Side-chain swaps in a minibinder against SsgA

The target is the sporulation protein SsgA: MEATIEEEIDLRLVLSPDNGITVPARLRYRTDDPYAVHVSFHIHSDTPVHWTFARELLIEGVFRPCGQGDVRVWPTRHAAQPVVCLALSSPDGDALLETPTVTVSSWLERTLRAVPPGGEAGLLGIEEGLEALLSPES

The starting binder has 90 residues: NNPDVFSEEAFESYLEVVDSIYILVLKEALEKGMTKKEISELIDKEFKKDLKELKKRFSKNDIRLLKKDFEIAVRFMTRWIYEKVKKAQQ

The predicted pose of the binder on its target:
């Protein structure tokens, strides 16, 4: 059974240390792709920018710095407000984004209720395949 | 270090505390196969100890805000650590 958990939020696109713009964005989590989260937003065109990365990066990034290569996530504050920061790098360009911690954590908690950590394999049938591989030889 | 404004130094110190707690609790949880409740309680216990030191350095308003930040952090850290314990037990 498929489910989509999504929310429209405002991201702050950081242009410089003291300058950023607010861009509307869509967070999406699909139970048929349970290890990933999807972020889409528009900067200057009708064509949205799409990013897909591991849900676990965002989960860990709520409370400590994490990530490798093209996607880094860490908690910080903008003014007095706690935010989660995302650094996204690609050949097409880089983006530095901030979102209020309460907003992203609330959406993440919805995804965690739908698919708890460690429950992703059951949705993909990986658990059945692992049992077949492991049972006769233990 | 302005007592009338939320201190960046306070938040940096808080992040160091959270990272230290994460490393300690993850190690202990894996060694003992701790439950989700036990993990959450240990995180809270360690944070209370570190708060005593933070209170000596930072304002009451800074501490109030850090405690609010920690409320979200402990929920996510607990779930994350417990998932790792469950994987290690398989």
């Amino acid at each position: 059974m498929e489910a989509t958990i999504e929310e429209e939020i405002d991201l702050r696109l950081v242009l410089s240390p003291d300058n950023g713009i607010t861009v509307p964005a869509r967070l999406r989590y699909r139970t048929d792709d349970p290890y990933a989260v999807h972020v889409s937003f528009h900067i200057h065109s009708d064509t949205p920018v799409h990013w897909t990365f591991a849900r676990e990066l965002l989960i860990e990034g709520v409370f400590r710095p994490c990530g490798q290569g093209d996607v880094r996530v860490w908690p910080t504050r903008h003014a007095a407000q706690p935010v989660v920061c995302l650094a996204l790098s690609s050949p097409d360009g880089d983006a530095l984004l901030e979102t209020p911690t309460v907003t992203v954590s609330s959406w993440l908690e919805r995804t965690l209720r739908a698919v708890p950590p460690g429950g992703e394999a059951g949705l993909l049938g990986i658990e059945e395949g692992l049992e077949a591989l492991l049972s006769p030889e233990s | 270090n302005n007592p009338d404004v939320f201190s960046e130094e306070a938040f940096e110190s808080y992040l160091e505390v959270v990272d230290s707690i994460y490393i300690l609790v993850l190690k202990e949880a894996l060694e003992k196969g701790m439950t989700k409740k036990e993990i959450s309680e240990l995180i809270d216990k360690e944070f209370k100890k570190d708060l005593k030191e933070l209170k000596k350095r930072f304002s009451k308003n800074d501490i109030r805000l850090l405690k609010k930040d920690f409320e979200i952090a402990v929920r996510f850290m607990t779930r994350w650590i417990y998932e790792k314990v469950k994987k290690a037990q398989q």

The site on SsgA centres on a hydrophobic helical patch of I59, V62, F63, L108 and L112. Around it lie the charged E56, E60, R64 and E109, and a strand carrying P75, T76 and R77. The binder meets this surface with its first and third helices.

All the complexes here are modeled, so both structures and binding outcomes are predictions rather than measurements. Each variant is made from the best design so far, the baseline, and compared with it.

Problem: What does F6V do in the binder's opening loop?

Solution: It brings a predicted gain and becomes the baseline. F6 has no steady target contact, whereas V6 rests against target R77. The binder's D4 backbone also gains a hydrogen bond to that arginine, and its V5 meets target A80. The smaller side chain may let the loop settle closer.

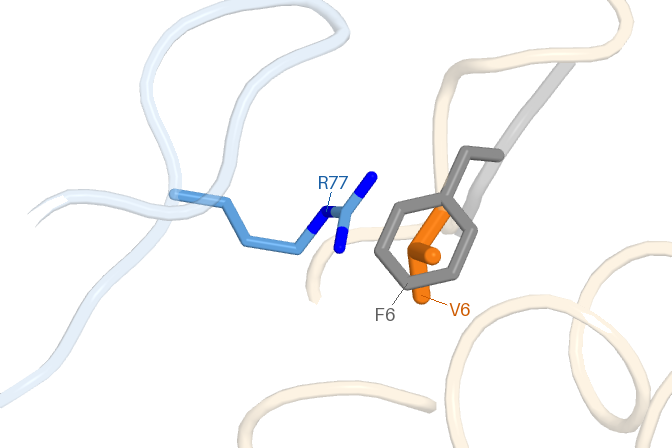
F6V beside target R77, with the old side chain gray, the new one orange and target residues blue. In every panel, a dashed line is a polar contact in that particular model; the text goes by what most predictions agree on, which may be fewer bonds.

Problem: How does V74K fare in the binder's third helix?

Solution: The variant is more likely to bind, by the model, and is carried forward. Neither side chain steadily touches SsgA, so contacts do not explain the gain.

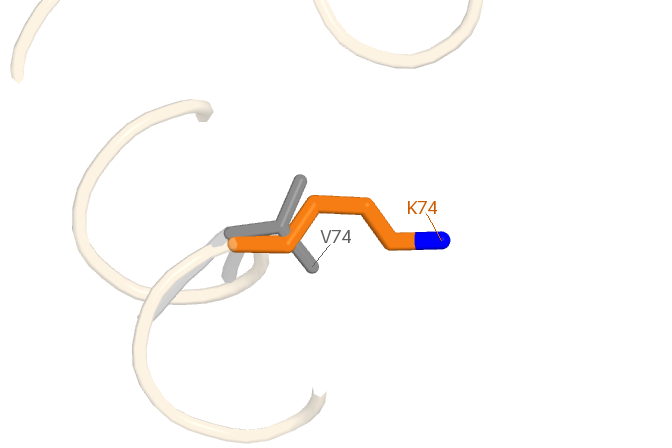
V74K, with no target residue close enough to draw.

Problem: What if the binder takes V5E in its loop and E83G in its third helix?

Solution: The pair is predicted to be tolerated, and the baseline stays. E5 keeps valine's contact with target A80, while G83, lacking a side chain, only grazes target P117 and G118. Binder Y22 gains a hydrogen bond to target E60 and binder W80 leaves target F63, so gains and losses may cancel.

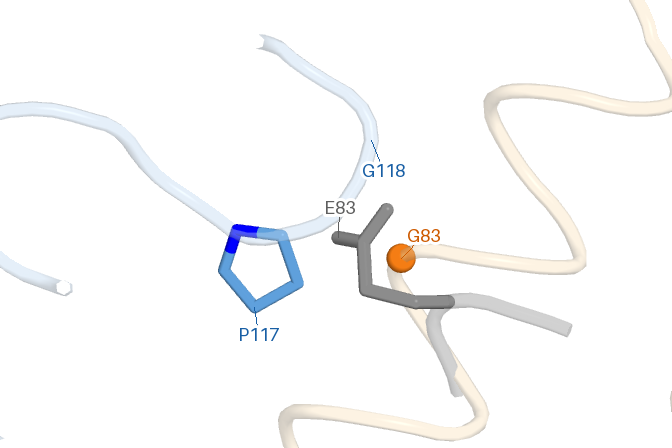
E83G near target P117 and G118.

Problem: How do the neighbouring binder swaps D4V and V5R compare?

Solution: They score below the baseline. V4 touches target A80 but lacks D4's backbone hydrogen bond to target R77, and position 5 moves from target A80 to A79. The loop may sit less favorably, though neither swap can be singled out.

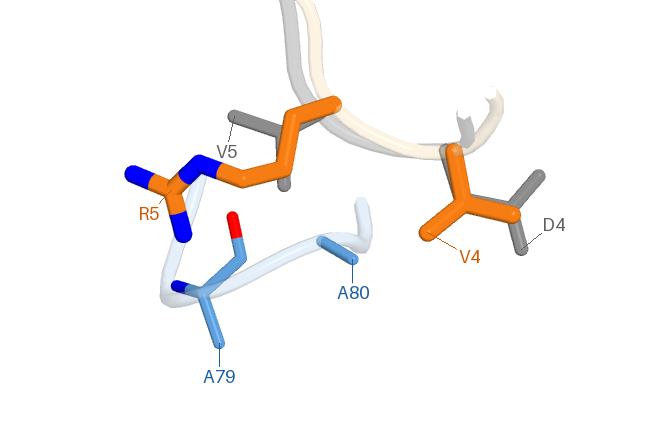
D4V and V5R beside target A79 and A80.

Problem: What follows from D19E and I43S, in the binder's first and second helices?

Solution: The result is a large predicted loss. E19 preserves the salt bridge to target R64, but binder V18 loses target F63. Position 43 has no steady target contact either way. The longer acid could displace the first helix, or serine could weaken the binder's own packing.

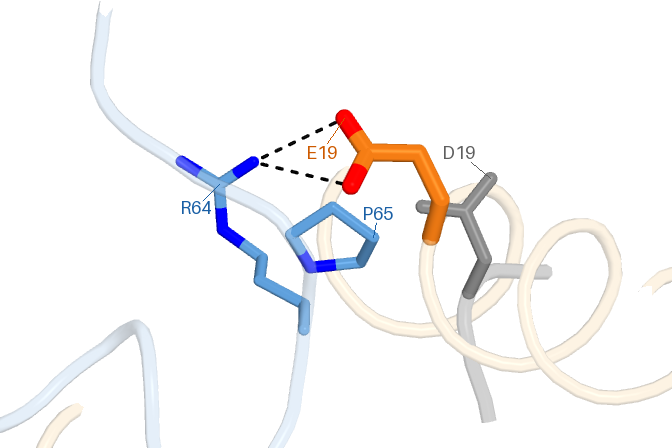
D19E with target R64 and P65.

Problem: What is the effect of I72W in the binder's third helix?

Solution: It is predicted to be very damaging. Isoleucine fits against target T101 and V102, while tryptophan lies against target S105 instead. Its broad ring probably cannot use the space that suits a compact, branched side chain.

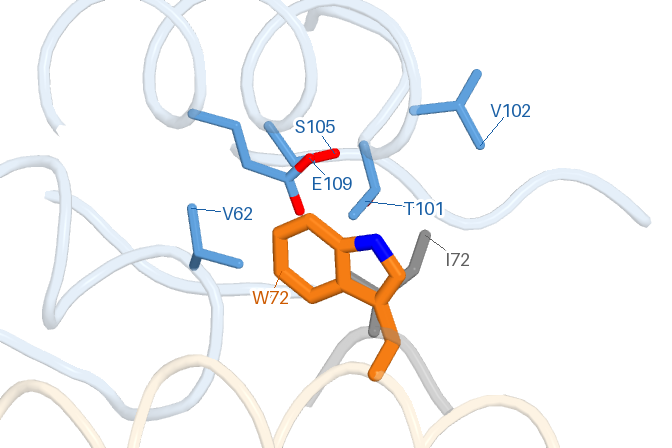
I72W among target V62, T101, V102, S105 and E109.

Problem: What does F11Y, an added hydroxyl, do in the binder's first helix?

Solution: By the model, this variant is less likely to bind. Both rings contact target P75, T76 and R77, but elsewhere binder I72 loses target T101 and binder R79 loses target L112. The hydroxyl may cost packing at a distance, despite some new contacts.

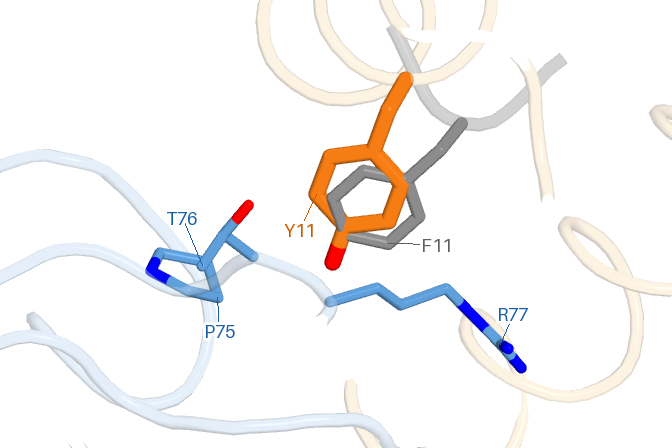
F11Y against target P75, T76 and R77.

Problem: How does the binder respond to V5H with I72S?

Solution: The pair gives a predicted loss. H5 only brushes target A79 and A80, S72 gives up isoleucine's packing for a faint touch on target V102, and the binder shifts. Lost hydrophobic contact at either position could be responsible.

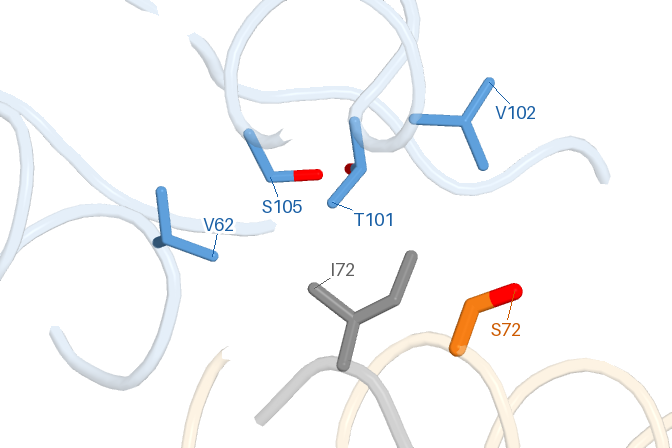
I72S near target V62, T101, V102 and S105.

Problem: What about D69L and I72F, a turn apart on the binder's third helix?

Solution: This variant scores far below the baseline. L69 touches target P82 and T101 but cannot form aspartate's salt bridge to target R77. Position 72 moves from target T101 and V102 to S105 and S106, much as it does with tryptophan. The binder shifts, and new backbone hydrogen bonds from its V6 apparently fail to compensate.

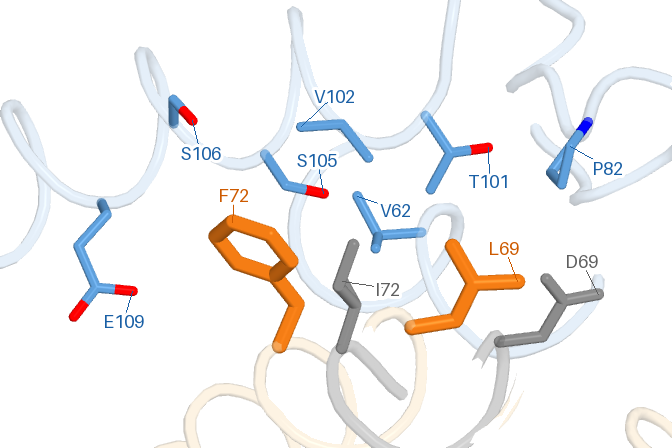
D69L and I72F with target residues including P82, T101, V102, S105 and S106.

Problem: Where do D19Y and E83S leave the binder?

Solution: It is much less likely to bind, by the model. Y19 lies against target R64 without the former salt bridge, while S83 still touches target P117. The missing charge pair is a plausible cause, but this variant does not separate the swaps.

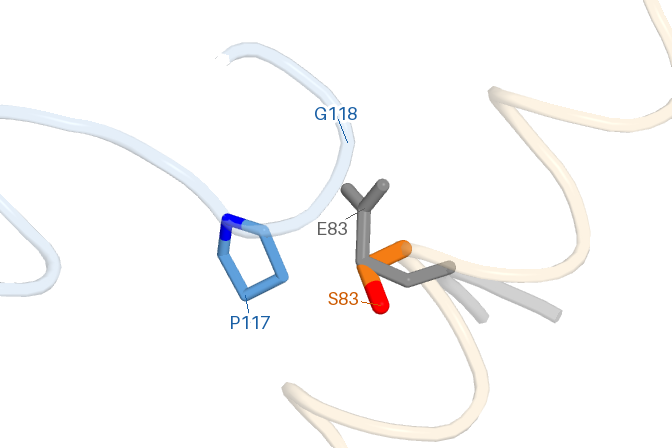
E83S beside target P117 and G118.

Problem: What happens when the binder combines D4Q and D69W?

Solution: A large predicted loss follows. In the baseline, both aspartates hold target R77, D4 through its backbone and D69 through its charge. The variant cannot be placed reliably on SsgA, so its new contacts are unknown.

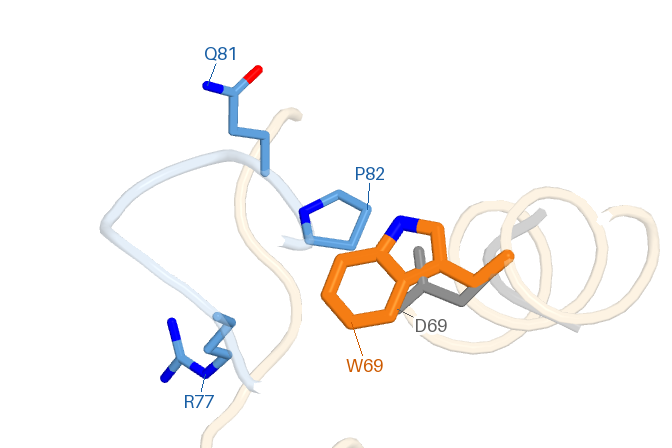
D69W with target R77, Q81 and P82.

Problem: How do W80Y and E83A fare, late in the binder's third helix?

Solution: They are predicted to be advantageous, and both enter the baseline. Y80 keeps tryptophan's contacts with target E56, I59 and F63, and adds packing and a hydrogen bond to target E60. A83 still meets target P117, and binder K84 gains a salt bridge to target E56. Tyrosine seems suited to this boundary between hydrophobic and acidic surface, and removing a glutamate may ease repulsion, but the credit belongs to the pair.

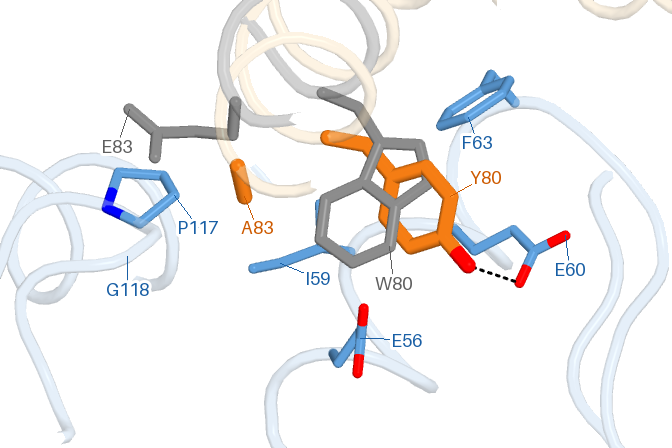
W80Y and E83A with target E56, I59, E60, F63, P117 and G118.

Problem: What does F11A do to the binder?

Solution: It scores below the new baseline. Phenylalanine covers target T76 and R77, whereas alanine hardly reaches the arginine. Binder D4 also loses its hold on target R77 and A80, suggesting that the ring helps position the loop.

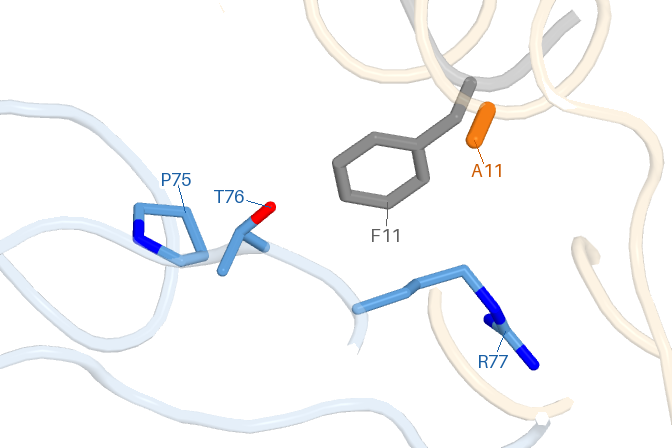
F11A beside target P75, T76 and R77.

Problem: How does the binder swap I72K compare?

Solution: It is predicted to be strongly damaging. Isoleucine's contact with target T101 disappears, and lysine merely skims target P82. The salt bridge from binder R75 to target E109 goes too, as do binder D4's contacts. A long, charged chain seems a poor substitute for compact hydrophobic packing.

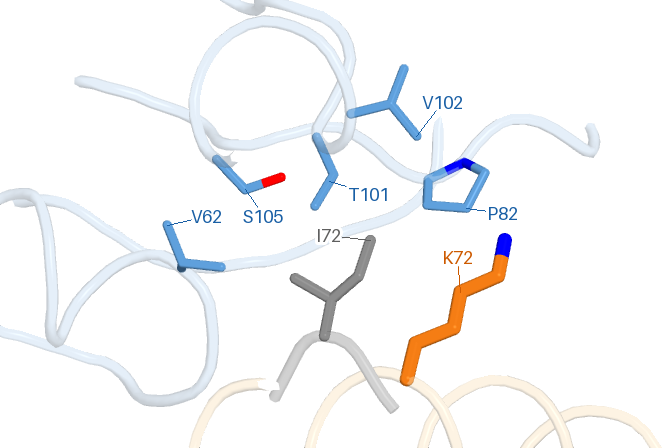
I72K among target V62, P82, T101, V102 and S105.

Problem: What comes of D4Y in the binder's loop?

Solution: The prediction is essentially unchanged, and the baseline stays. Y4 keeps both the hydrogen bond to target R77 and the contact with target A80. That bond uses the backbone, which may explain why such different side chains serve.

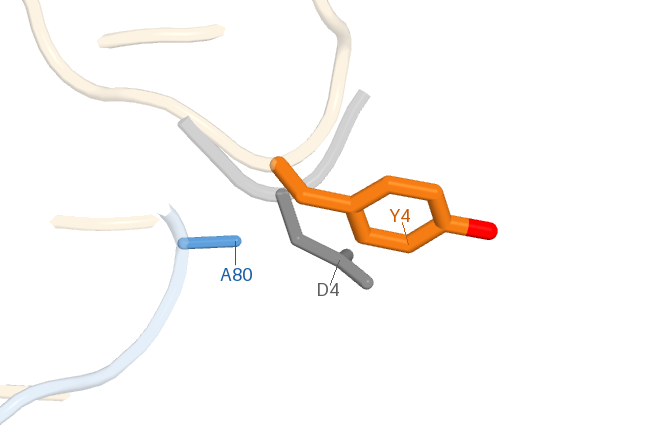
D4Y next to target A80.

Problem: What does the binder swap D19Y do by itself?

Solution: It produces a predicted loss. Tyrosine lies against target R64 and hydrogen bonds to it, but the salt bridge is gone. A neutral partner appears to be worth less to this arginine than a negative one.

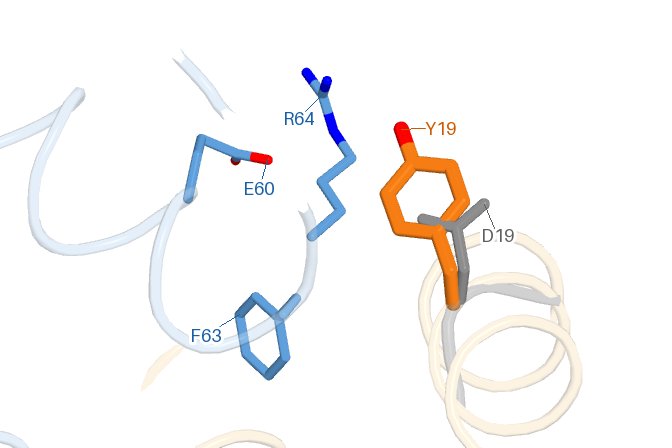
D19Y near target E60, F63 and R64, with the old binder laid onto the new pose.

Problem: What if the binder pairs V5G in its loop with L65K in its third helix?

Solution: The variant scores about level with the baseline and is not kept. Glycine loosens the contact with target A80, and position 65 only grazes target R77 either way. Binder D4 loses its contacts while binder D69 gains one with target P82, so the loop's grip appears partly dispensable.

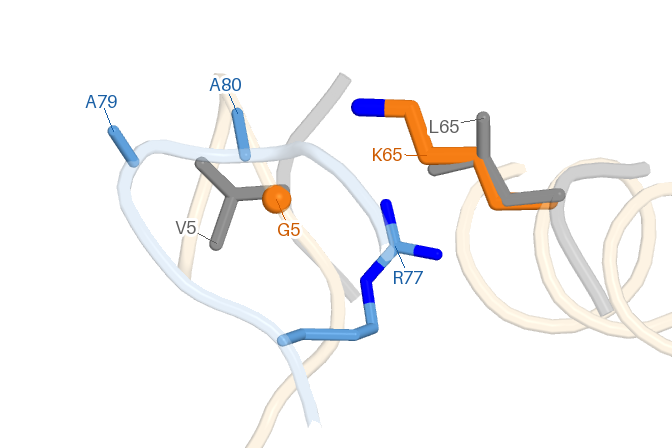
V5G and L65K with target R77, A79 and A80.

Problem: How do K84R and Q90S fare, toward the binder's C-terminus?

Solution: By the model, they make binding far less likely. R84 keeps the positive charge but not lysine's salt bridge to target E56, and S90 loses a faint touch on target G118. Binder A73 also leaves target F63, and binder D4 loses its bond to target R77. The broken salt bridge may matter most, though neither swap is tested alone.

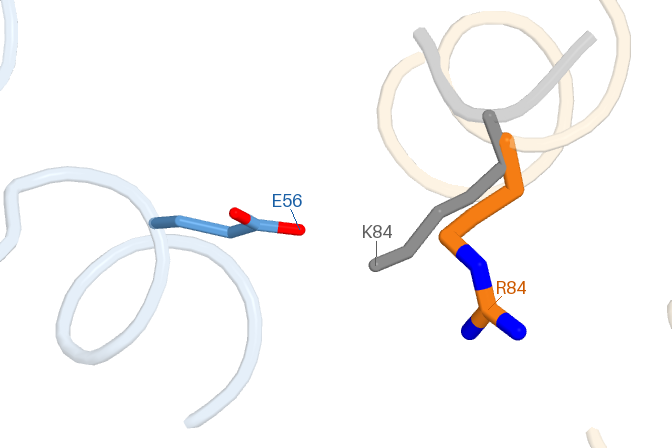
K84R near target E56.

The best design carries F6V, V74K, W80Y and E83A. It scores far above the start in predicted binding, with a confidently modeled interface.

Its sequence is: NNPDVVSEEAFESYLEVVDSIYILVLKEALEKGMTKKEISELIDKEFKKDLKELKKRFSKNDIRLLKKDFEIAKRFMTRYIYAKVKKAQQ

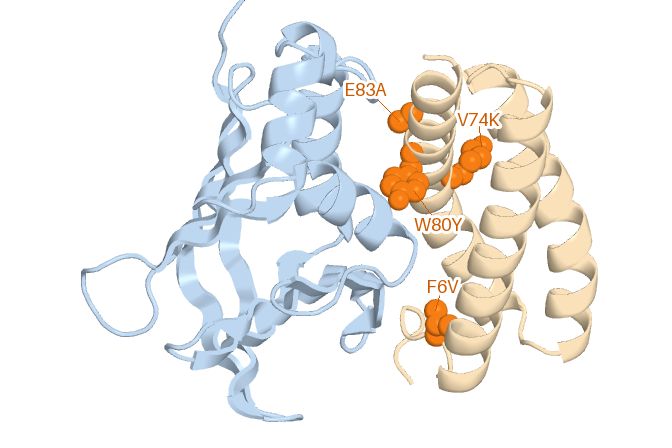
The final complex, with the target pale blue, the binder pale orange and the side chains that differ from the start as orange spheres.

The predictions favor a binder that covers SsgA's hydrophobic patch and pairs with the charges around it. Binder F76 and Y80 supply aromatic rings over target I59 and F63, and binder V18, Y22, A73 and M77 also surround that phenylalanine. At the rim, binder D19, D69, R75 and K84 pair with target R64, R77, E109 and E56, respectively. Several of these positions, including F76, are never varied, so their roles rest on modeled contacts alone.

Among the binder residues compared, the predictions favor valine at 6, phenylalanine at 11, isoleucine at 72, lysine at 74, and tyrosine at 80 together with alanine at 83. Positions 4 and 5 accept some variety. The swaps to avoid are those that make 72 aromatic or polar, remove or hydroxylate the ring at 11, or give up a salt bridge at the rim.